Target, a winged helix-turn-helix transcriptional regulator from a Clostridiales bacterium: MDNQMLRKASRMLKTMADPTRLRILLVLGEGEISVKELCEQLGMEQSAISHQLSVLRRERLVTSRRQGRNSLYAPCDHHIYTLIDQVREHVEEL

Starting antibody Fv: VH: EVQLLESGGGLVQPGGSLRLSCAASGFRISTYSMSWVRQAPGKGLEWVSAIRSLTSFTYYADSVKGRFTISRDNSKNTLYLQMNSLRAEDTAVYYCAKSSFGLAYWGQGTLVTVSS VL: DIQMTQSPSSLSASVGDRVTITCRASQSVRIWLNWYQQKPGKAPKLLIYAASNLQSGVPSRFSGSGSGTDFTLTISSLQPEDFATYYCQQELRSSGLTFGQGTKVEIK

The site comprised target helix residues within 23–42 and 78–92, the G31–S34 loop and nearby strands. Antibody residues are marked HC (heavy chain) or LC (light chain), numbered sequentially along each chain; unmarked residues are the target's. Every structure, gain, loss and neutral effect described here was computed, not measured.

The first variant combined R to I at HC position 52 with Q to H at LC 27, Y to S at LC 49 and N to Y at LC 53. HC R52 had formed a salt bridge with E30 and hydrogen-bonded to the V27 backbone. LC Q27 and LC N53 had hydrogen-bonded to Q67 and H78, respectively; LC Y49 had no stable contact. Predicted binding was reduced, and no reliable pose emerged. Losing arginine's polar contacts may have contributed.

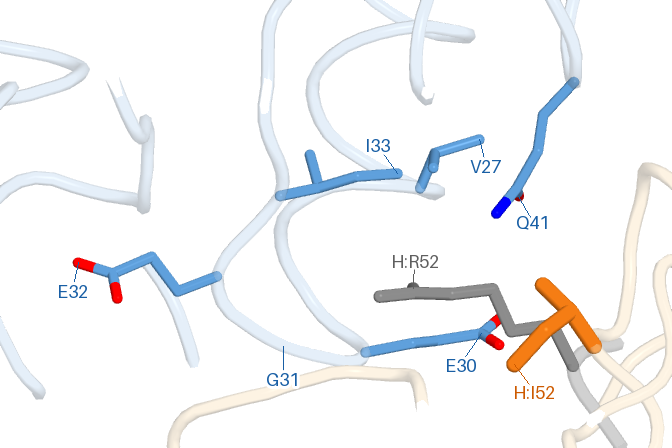
R to I at HC 52 near V27, E30 and Q41, with the old side chain gray, the new orange and target residues blue. Throughout, dashed lines are the polar contacts of just the one model drawn; the text goes by what most predictions agree on, which may be fewer bonds.

F to P at HC position 101 replaced a CDR-H3 ring lying against Y81, T82 and D85. Predicted binding was essentially unchanged, and the starting design remained the incumbent. Proline touched only Y81, suggesting that the other contacts were dispensable.

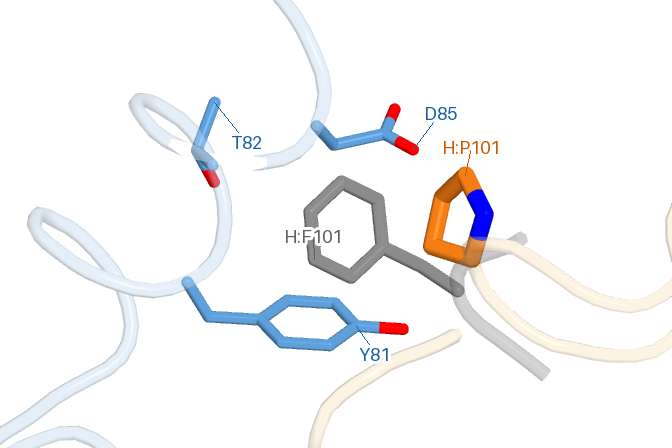
F to P at HC 101, with Y81, T82 and D85.

S to K at LC position 94 altered a CDR-L3 residue that grazed E32. The modelled interface deteriorated, leaving no dependable pose. Despite the acidic surroundings, lysine may have been too long.

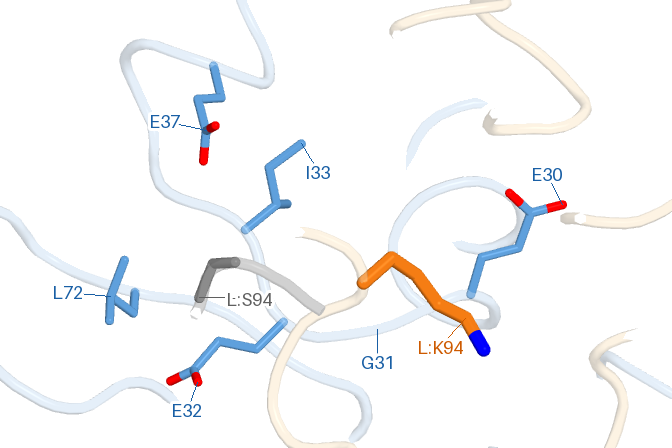
S to K at LC 94, overlaid on the earlier design's pose near E30, E32 and E37.

T to K at HC position 31 changed a CDR-H1 residue resting on R88 and E92. The calculation disfavored it and gave no convincing pose. Lysine might have been crowded or repelled by R88.

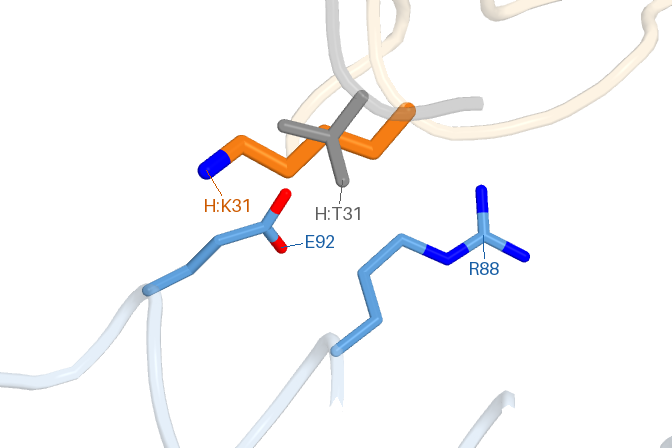
T to K at HC 31, with R88 and E92.

R to N at HC position 28, whose backbone hydrogen-bonded to E92, was paired with T to N at HC 31, beside R88 and E92. The pair was predicted to weaken binding, and placement became uncertain. Threonine's branched shape may have suited HC 31, although asparagine was not tested alone.

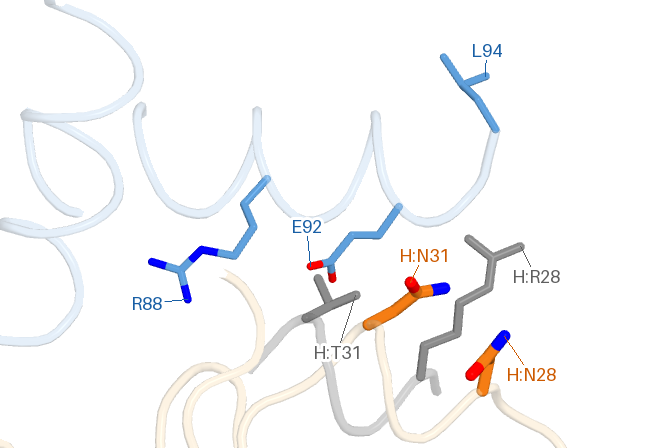
R to N at HC 28 and T to N at HC 31, with R88 and E92.

Another variant joined T to S at HC position 55, S to N at HC 100, F to H at HC 101 and S to N at LC 94. The old residues had, respectively, hydrogen-bonded to Q41, hydrogen-bonded to D85, packed against Y81, T82 and D85, and brushed E32. The combination was computed to be unfavorable. Without a reliable pose, the cause remained unclear.

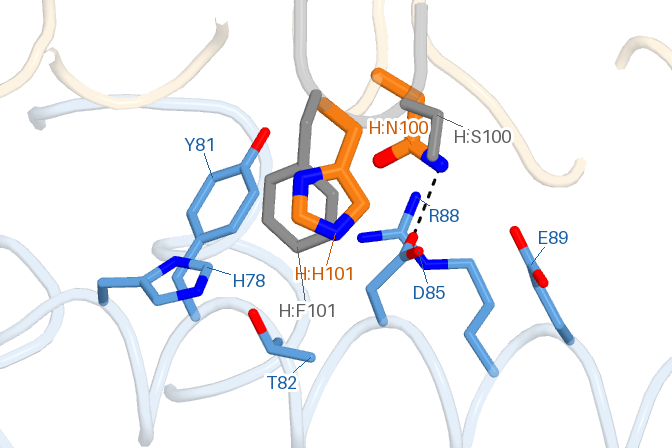
S to N at HC 100 and F to H at HC 101, near Y81, T82 and D85.

L to V at HC position 54, a CDR-H2 contact with L26, accompanied S to A at LC 94, on the fringe of E32. The modelled interface improved greatly, and this variant became the incumbent. Valine touched both L26 and V27, while alanine skimmed E30 and G31. The shorter, branched valine plausibly fitted this hydrophobic patch better, but the replacements were not separated.

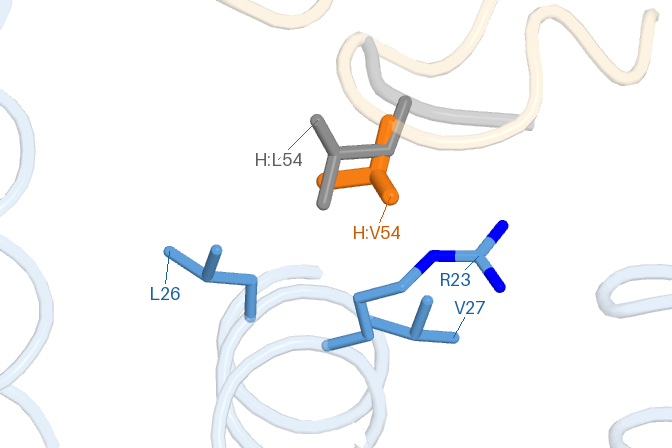
L to V at HC 54, with R23, L26 and V27.

Y to R at HC position 32, which lay against R88 and E89, was combined with R to N at HC 52, the partner of E30 and V27. Predicted binding was reduced. HC R32 formed salt bridges with D85, E89 and E92 but approached the like-charged R88. HC N52 retained only a hydrogen bond to E30, and HC R28 and HC T31 lost contacts with E92 and R88. The new ion pairs apparently did not compensate.

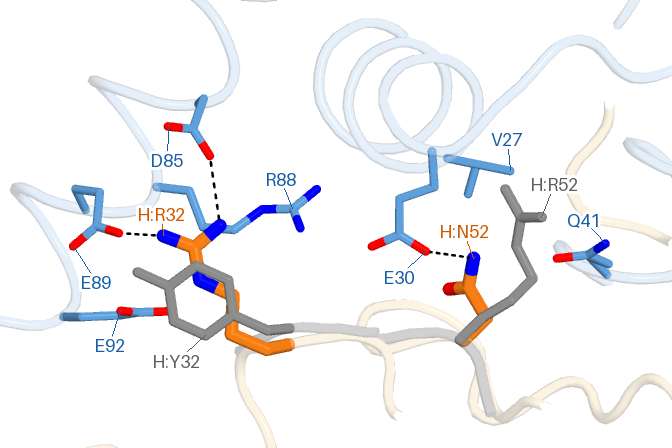
Y to R at HC 32 and R to N at HC 52, near E30, D85, R88, E89 and E92.

L to F at LC position 92 enlarged a residue that packed on E32 and shared a backbone hydrogen bond with it. The calculation strongly disfavored this and yielded no trustworthy pose. The ring may have fitted less well, though the contacts offered no explanation.

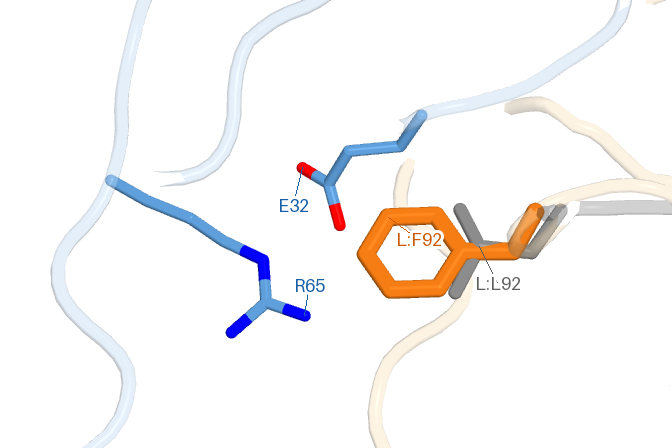
L to F at LC 92, with E32 and R65.

R to Y at LC position 93 removed an arginine lying against E32 and L72. Predicted binding fell sharply, with no settled pose. A flexible cation probably suited this acidic region better than a neutral ring.

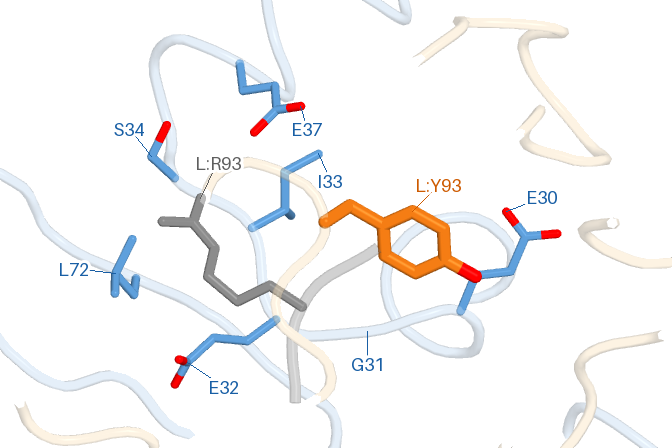
R to Y at LC 93, near E32, E37 and L72.

R to E at HC position 52, which engaged E30 and V27, came with A to G at LC 94, lightly touching E30 and G31. The modelled interface deteriorated severely, and the Fv could not be placed reliably. Repulsion from E30 was a likely cause, although glycine may also have loosened CDR-L3.

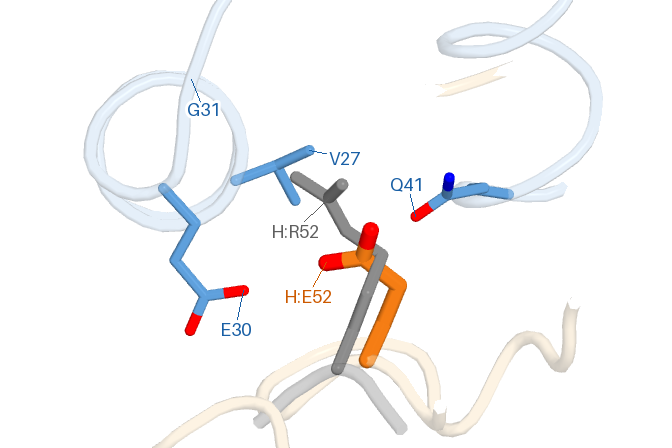
R to E at HC 52, near V27, E30 and Q41.

A to T at LC position 50 altered a marginal contact with H78. The computed effect was neutral, so the incumbent stood. Threonine stayed peripheral, consistent with little influence, although HC Y32 gained contact with E92.

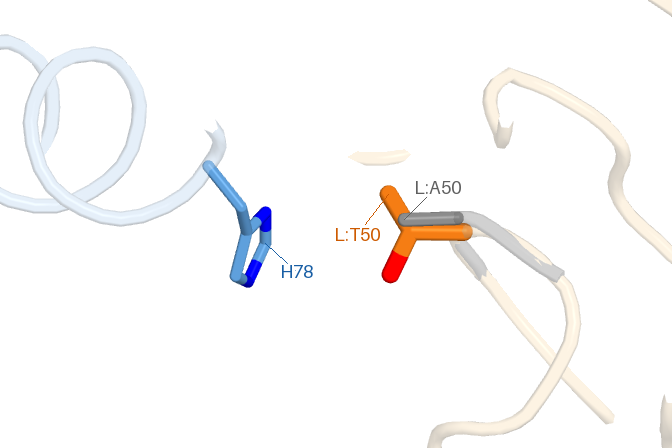
A to T at LC 50, with H78.

One variant combined R to T at HC position 28, F to Y at HC 57, F to P at HC 101 and I to D at LC 31. The old residues had contacted, respectively, E92; E40 and Q41; Y81, T82 and D85; and, faintly, H78. Predicted binding was improved, making this the incumbent. HC T28 kept the backbone hydrogen bond to E92 and added a side-chain bond. HC Y57 retained Q41, HC P101 retained Y81, and LC D31 remained marginal. LC W32 gained packing against G29, G31 and P75. Closer seating may explain the gain, but no single replacement could be credited.

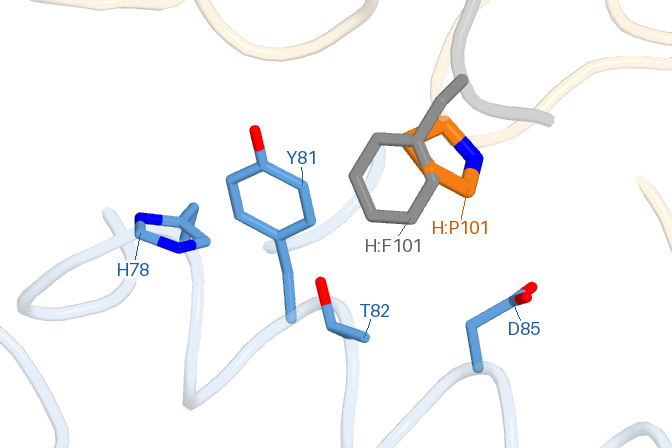
F to P at HC 101, with H78, Y81, T82 and D85.

S to A at HC position 33 removed a hydroxyl from a residue just reaching E30. This was predicted to strengthen binding and was carried forward. Alanine packed against E30 and HC R52 gained a hydrogen bond to Q41, while LC R93 lost one to the E32 backbone. Shedding the hydroxyl perhaps allowed a snugger fit.

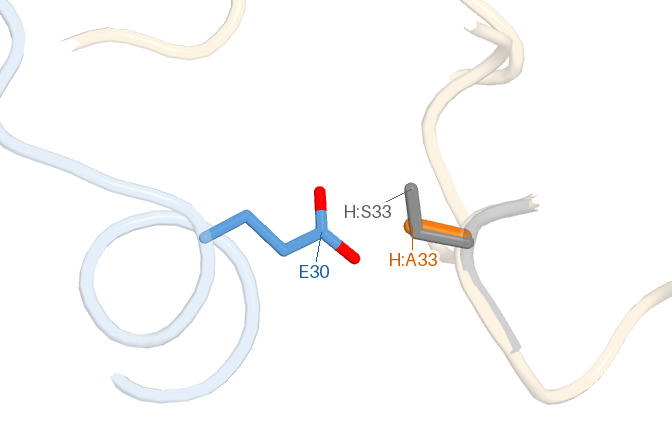
S to A at HC 33, with E30.

Y to L at HC position 32 and R to Y at HC 52 were combined with N to F at LC 53 and L to F at LC 92. HC Y32 had engaged R88, E89 and E92, and HC R52 had bonded to V27, E30 and Q41. LC N53 had grazed H78, and LC L92 had held E32. The variant was computed to be highly unfavorable. HC L32 scarcely reached R88, HC Y52 merely packed on E30, and HC T28, T31 and A33 lost contacts. LC F53 packed on H78, and LC F92 preserved the E32 contacts. New hydrogen bonds, from HC Y59 to E37 and LC R30 to the P75 and C76 backbone, apparently could not offset the losses.

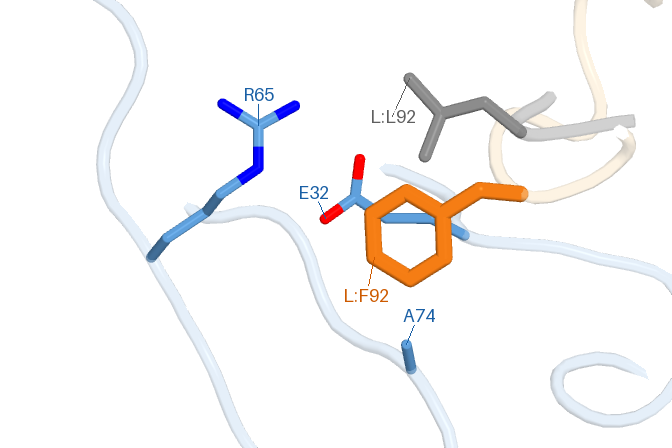
L to F at LC 92, with E32, R65 and A74.

The best design carried HC T28, A33, V54, Y57 and P101 with LC D31 and A94. Its predicted binding far exceeded that of the start, and its modelled interface was moderately confident.

Final sequence: VH: EVQLLESGGGLVQPGGSLRLSCAASGFTISTYAMSWVRQAPGKGLEWVSAIRSVTSYTYYADSVKGRFTISRDNSKNTLYLQMNSLRAEDTAVYYCAKSSPGLAYWGQGTLVTVSS VL: DIQMTQSPSSLSASVGDRVTITCRASQSVRDWLNWYQQKPGKAPKLLIYAASNLQSGVPSRFSGSGSGTDFTLTISSLQPEDFATYYCQQELRASGLTFGQGTKVEIK

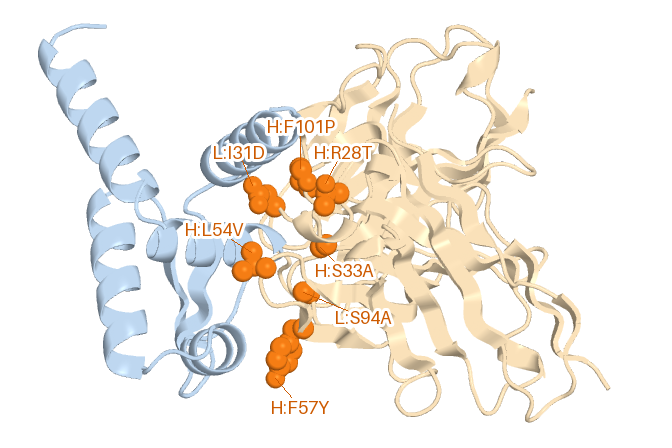
The final complex, with the target pale blue, the antibody pale orange and replaced side chains as orange spheres.

Overall, the predictions favored an interface centred on E30, held by arginine at HC 52, serine at HC 53 and alanine at HC 33. Compact hydrophobic valine at HC 54 suited L26 and V27, while hydroxyls at HC 55 and 59 bonded to Q41. Threonines at HC 28 and 31 and tyrosine at HC 32 covered R88, E89 and E92. LC W32 and HC P101 met Y81, with no aromatic ring needed at HC 101. Along the E32 loop, the preferred residues were leucine at LC 92, arginine at LC 93 for E37, and alanine at LC 94.

The calculations argued against lysine at HC 31 or LC 94, despite nearby acids, and against aromatic rings at LC 92 or 93. Every variant lacking HC R52 or HC Y32 was also disfavored, although each carried other replacements.